Mutating a minibinder against a tea plant FBD domain-containing protein

A tryptophan in a loop marks this site on the FBD domain-containing protein of Camellia sinensis. It sits between a hydrophobic helix face and a strand whose edge is open for backbone pairing. The binder is a 63-residue miniprotein. Every structure and outcome here is computed, and nothing is measured.

Target sequence: MPYESCFEDEIIPKLMSKWKALEILVLGSSLEMEEILAETAIHCKNLVAFAVISGYIEERHASAIVNLLPNIKRLSLRHAHMARENLVMILKGCKELEYLDVSFCEGFDEGDGEILKLASHISSFKDKGSSLDNYYCEDDCSSFRYDGFFDGYWSE

Starting binder: MSEKIYIALFLDKDSKELYLYLQIGDNEFYFKDLKSFVKVMVEYFGLDDAEEVEKFFELLIIR

The binder's first strand pairs with the target from Ala21 to Gly28, and its two helices cover that tryptophan, Trp19, and the adjoining helix. Each mutant is made from the working design, the best so far, and compared with it.

Leu60Val: predicted binding deteriorates sharply versus the starting design. Leu60, in the binder's second helix, packs against target Leu31 and Ile36 and hydrogen-bonds through its backbone to Ser29. The mutant has no reliable placement, perhaps because the shorter, beta-branched valine fits this spot poorly.

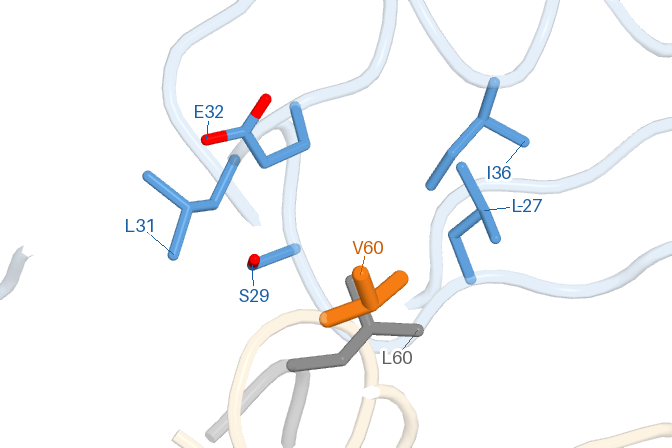
Leu60Val near target Ser29, Leu31 and Ile36, with the old side chain gray, the new one orange and target residues blue. Each close-up shows one of several predicted models, with close polar atoms joined by dashes; a bond that most other predictions lack is treated as absent in the text.

Binding-wise, the Ile7Val and Leu47Trp mutant is predicted to be badly impaired. Ile7, on the pairing strand, touches target Trp19, Leu22 and Leu25, while loop residue Leu47 rests on Leu15 and Lys18. No clear complex emerges. Valine may leave a gap, or tryptophan may crowd the target helix.

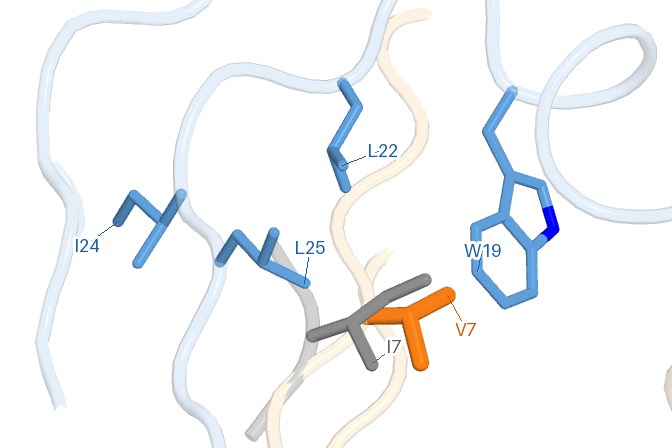
Ile7Val beside target Trp19, Leu22 and Leu25.

Glu52Arg with Phe56Ala is predicted to destabilize the complex greatly, leaving its geometry uncertain. In the second helix, Glu52 touches target Ile11 near the like-charged Glu8, so arginine looks reasonable. But alanine removes a ring that lies against target Phe7, Ile11, Ile12 and Leu15, plausibly outweighing any electrostatic benefit.

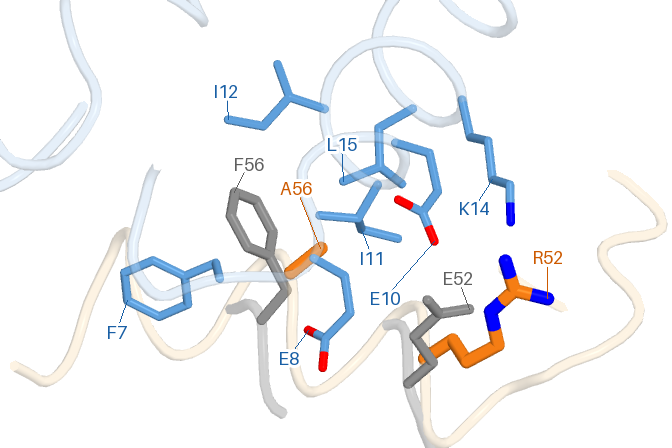
Glu52Arg and Phe56Ala, overlaid on the earlier pose, near target Phe7, Glu8, Ile11 and Leu15.

For Ile61Ser, the predicted outcome is a large loss of affinity, with no dependable docking. Ile61, in the second helix, has no steady target contact, so the interface does not explain this. It may support the binder's own fold.

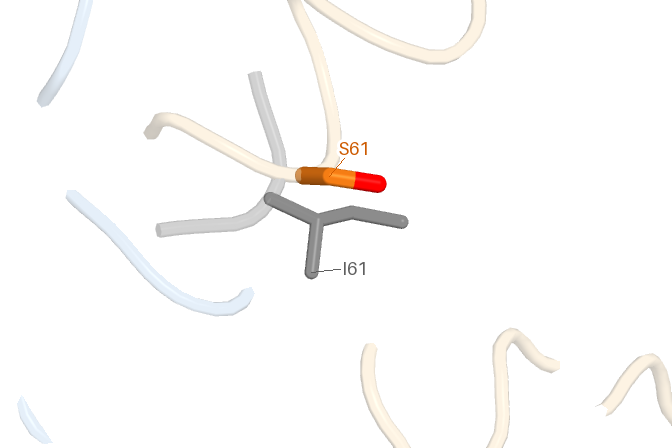
Ile61Ser overlaid on the earlier pose, with no target residue close enough to draw.

Lys4Pro with Leu60Val: modelled binding falls far below the working design, and the pose is unresolved. Lys4, just before the first strand, lies against target Glu23 and Tyr153. Since Leu60Val alone does similar damage, this says little about proline.

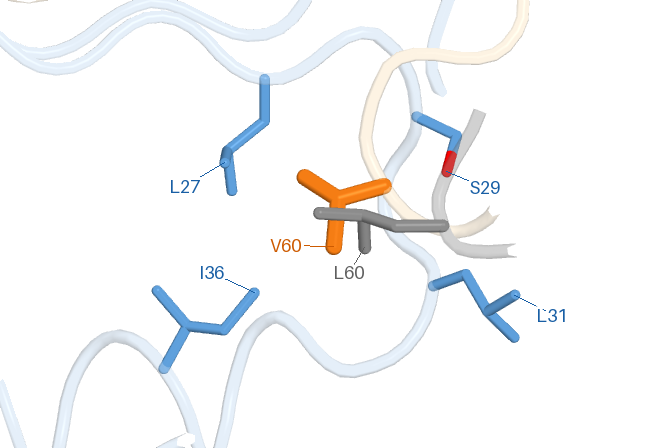
Leu60Val near target Leu27, Ser29, Leu31 and Ile36.

The Leu47Phe and Phe56Tyr mutant is expected to bind much more weakly and has no trustworthy pose. Both original side chains touch target Leu15. A bulkier ring at 47 or a hydroxyl pushed into this greasy patch could be responsible.

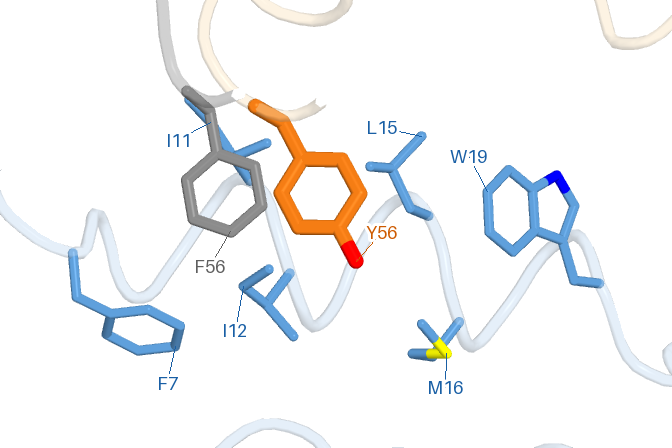
Phe56Tyr among target Phe7, Ile11, Ile12 and Leu15.

Leu60Phe strongly destabilizes the predicted complex, and no convincing arrangement replaces leucine's packing on target Leu31 and Ile36. With both smaller and larger hydrophobes losing, shape seems to matter here as well as greasiness.

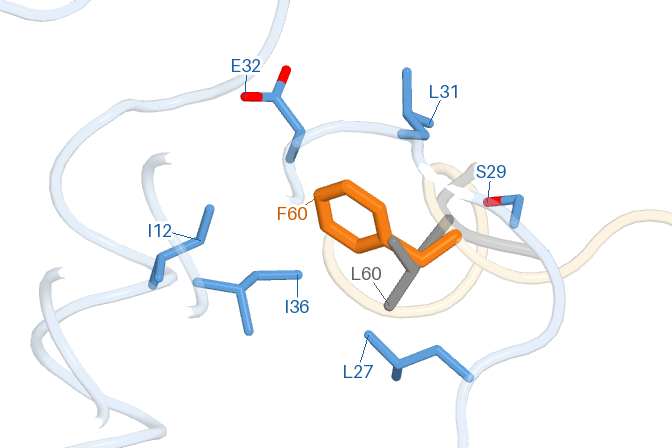
Leu60Phe, overlaid on the earlier pose, near target Leu27, Leu31 and Ile36.

For Ile7Met with Ile62Val, the prediction is a steep loss of affinity and an ill-defined complex. Flexible methionine may fit target Trp19, Leu22 and Leu25 less snugly than the strand-favoring isoleucine. Ile62, in the second helix, makes no lasting target contact, but its mutation could still contribute.

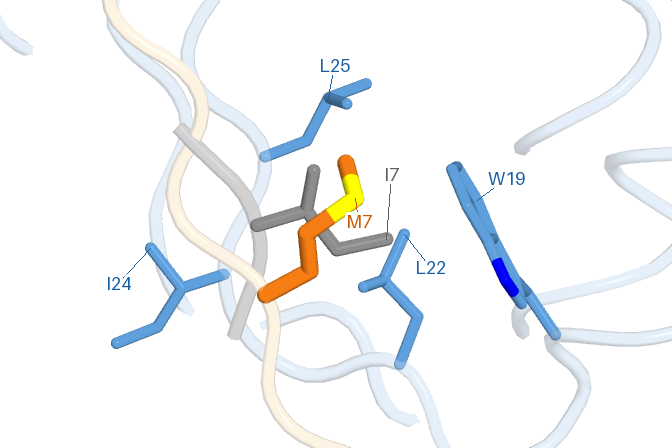
Ile7Met beside target Trp19, Leu22 and Leu25.

Ile5Trp with Leu59Ile: computed binding deteriorates severely, with no credible pose. Ile5 begins the strand pairing and packs on target Ala21 and Leu22, where an indole may be too large. Leu59 touches target Phe7, and isoleucine suits its helical position less well.

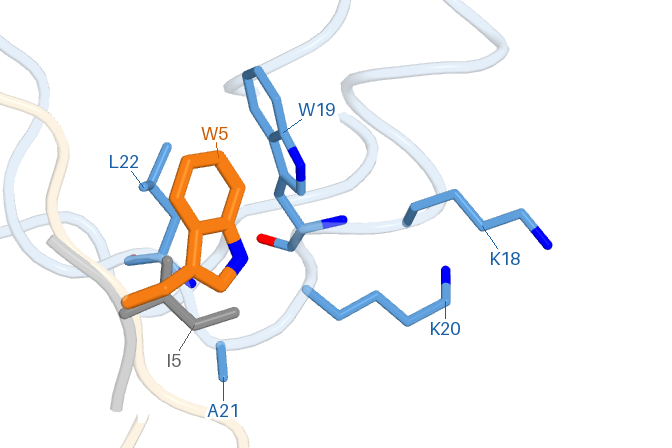
Ile5Trp, overlaid on the earlier pose, near target Trp19, Ala21 and Leu22.

Binding-wise, the Tyr6Gln and Leu9Met mutant is predicted to be impaired. On the first strand, Tyr6 packs against target Glu23, Ile24, Phe150 and Tyr153 and hydrogen-bonds to the last, whereas glutamine keeps only Ile24. Met9 preserves the backbone bonds to target Val26 and Gly28, and binder Leu60 loses Leu31. The lost ring is a likely cause, though it is not isolated.

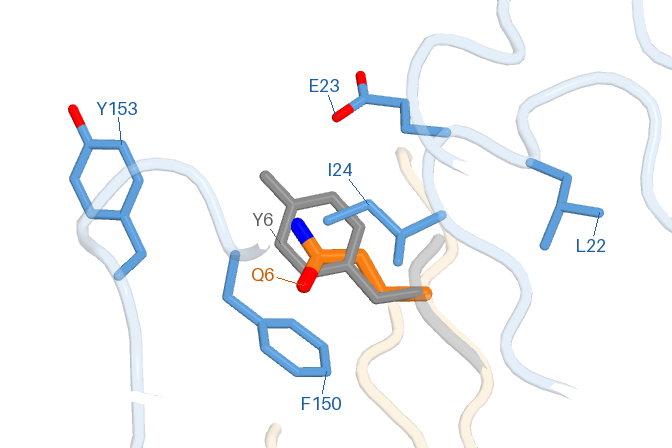
Tyr6Gln near target Glu23, Ile24, Phe150 and Tyr153.

Tyr21Ile is predicted to stabilize the complex, and it becomes the working design. Both side chains pack on target Trp154 from the binder's second strand. Elsewhere, binder Tyr6 gains a hydrogen bond to Asp151, and Leu59 gains a backbone bond to Ser29 and takes over Leu31 from Leu60. The smaller side chain may let the partners settle together differently.

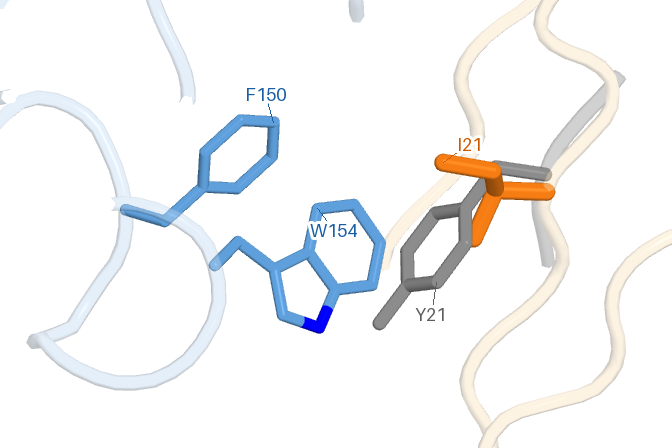
Tyr21Ile beside target Phe150 and Trp154.

For Glu28Phe, the predicted outcome is a heavy loss of affinity, and the binder's position becomes uncertain. Glu28, on the third strand, hydrogen-bonds to target Trp154 in the working design. Phenylalanine cannot replace that bond and adds bulk.

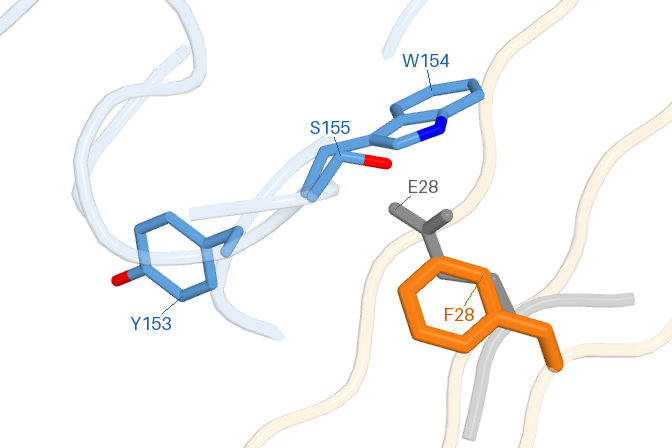
Glu28Phe near target Tyr153, Trp154 and Ser155.

Lys13Pro with Asp14Lys: predicted binding improves, and both mutations are carried forward. In the loop after the first strand, Lys13 touches target Ser54, whereas proline packs on His79 and Cys141. Position 14 trades a salt bridge with target Arg78 and a hydrogen bond to His79 for a bond to the Glu138 backbone. Binder Arg63 stops packing on Ser29. Proline may stiffen the loop and lysine may suit the acidic stretch from Glu138 to Asp140, but their effects cannot be separated.

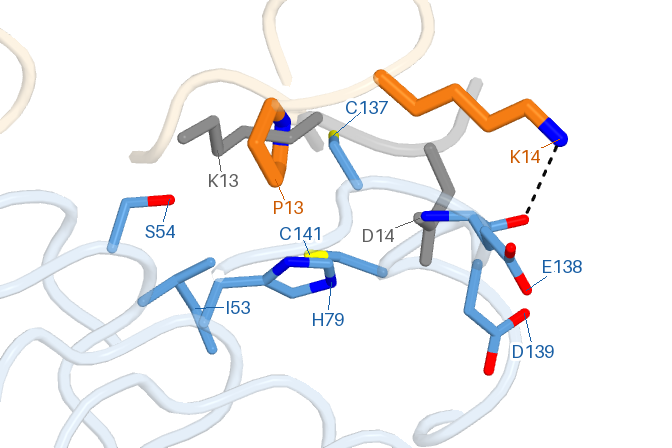
Lys13Pro and Asp14Lys near target Ser54, His79, Glu138 and Cys141.

The Ile5Val and Arg63Ile mutant is expected to bind far less well, and it docks ambiguously. Valine shortens the side chain resting on target Ala21 and Leu22, while the terminal Arg63 only grazes Ser54. These contacts hardly explain so large a drop.

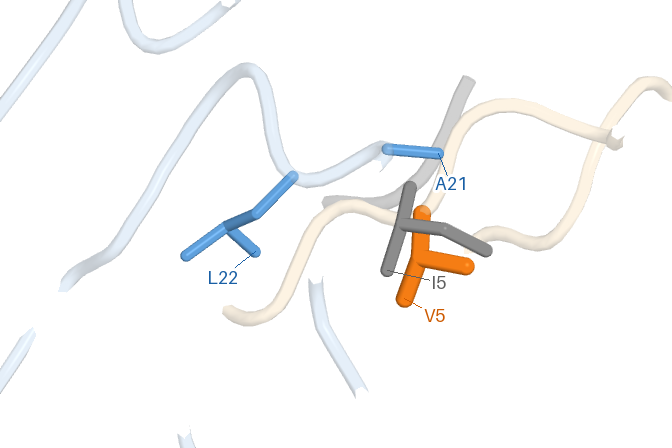
Ile5Val, overlaid on the earlier pose, beside target Ala21 and Leu22.

Ile5Val with Glu28Asp greatly destabilizes the modelled complex. Val5 keeps isoleucine's packing and backbone bonds. Glu28 packs on target Trp154 by this stage, but the shorter aspartate makes no steady contact, and binder Tyr6 loses its bond to Asp151. Reach at 28 may matter, although valine is not cleared.

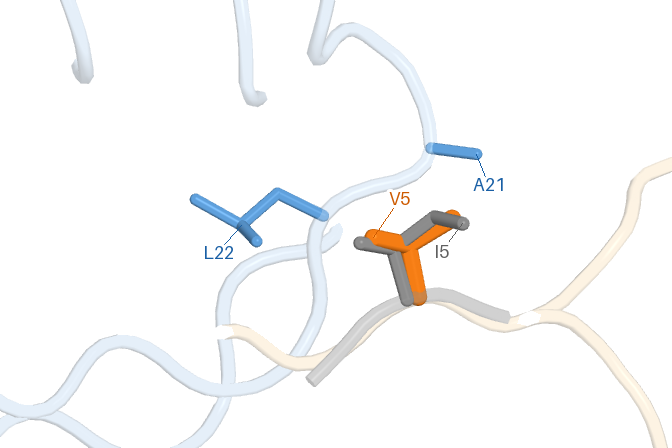
Ile5Val beside target Ala21 and Leu22.

For Tyr6Arg with Ile61Ser, the prediction is a large loss of affinity. Arginine retains tyrosine's packing on target Glu23, Ile24, Tyr153 and Trp154, and swaps the Asp151 hydrogen bond for a salt bridge to Glu23. Position 61 only brushes the target before and after, and binder Phe56 and Leu60 gain packing on Phe7 and Ile36, respectively. The contacts do not explain the loss, but Ile61Ser, costly on its own earlier, is the suspect.

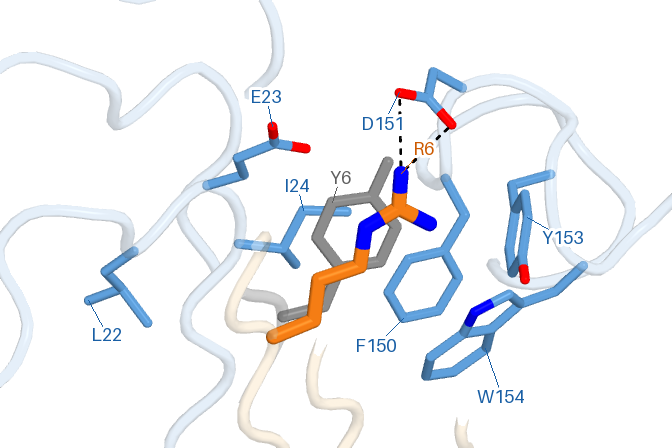
Tyr6Arg near target Glu23, Ile24, Asp151 and Trp154.

Lys4Pro with Tyr6Arg: predicted binding improves over the working design, and both are kept. Pro4 packs on target Glu23 as lysine does. Arg6 replaces tyrosine's hydrogen bond with salt bridges to target Glu23 and Asp151, and packs on Ile24 and Phe150 instead of reaching Tyr153 and Trp154. Charge pairing is a plausible benefit, though proline may also help by restraining the backbone.

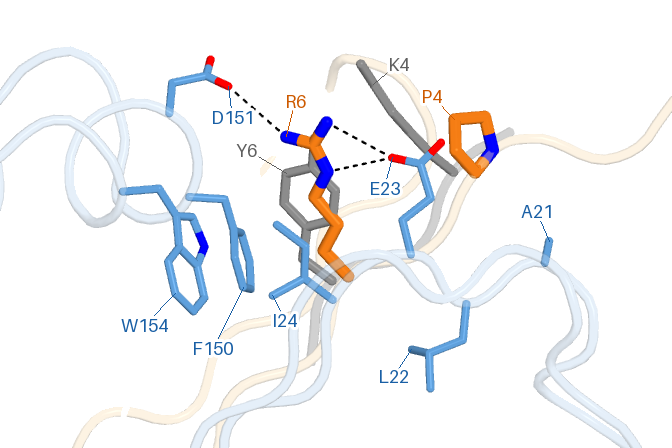
Lys4Pro and Tyr6Arg near target Glu23, Ile24, Phe150 and Asp151.

This mutant is the best overall, carrying Lys4Pro, Tyr6Arg, Lys13Pro, Asp14Lys and Tyr21Ile. It is predicted to bind far better than the start, with a confidently modelled interface.

Final binder: MSEPIRIALFLDPKSKELYLILQIGDNEFYFKDLKSFVKVMVEYFGLDDAEEVEKFFELLIIR

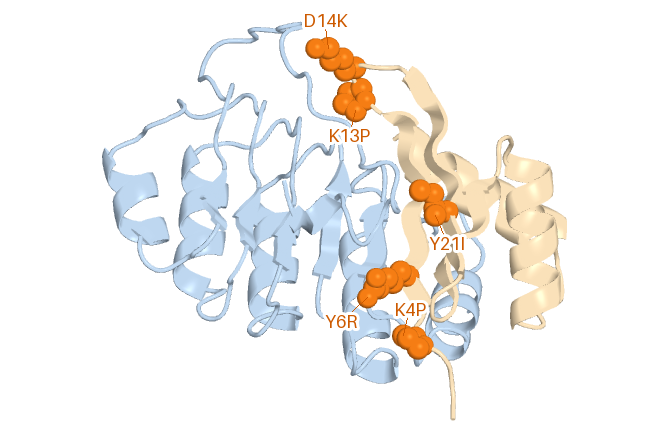
The final complex, with the target pale blue, the binder pale orange and side chains that differ from the start as orange spheres.

The predictions favor a binder that pairs a strand with target Ala21 to Gly28 and surrounds it with closely fitted hydrophobes. Binder Ile5 and Ile7 cover target Leu22 and its neighbors, while Met41, Phe45 and Phe57 join Ile7 around Trp19. Leu47 and Phe56 meet the target helix at Leu15, and Leu59 and Leu60 hold the loop around Ser29.

Near the target's acidic residues, the models favor positive side chains, each alongside a proline: Arg6 between target Glu23 and Asp151, and Lys14 at Glu138. Against target Phe149 and Phe150, they favor a compact hydrophobe at binder position 21 and a glutamate at 28 that hydrogen-bonds to the target backbone.

They disfavor valine or phenylalanine at binder position 60, phenylalanine at 28 and serine at 61, even though 61 scarcely meets the target. Changes at 5, 7, 47 and 56 also look risky, though these appear only in double mutants.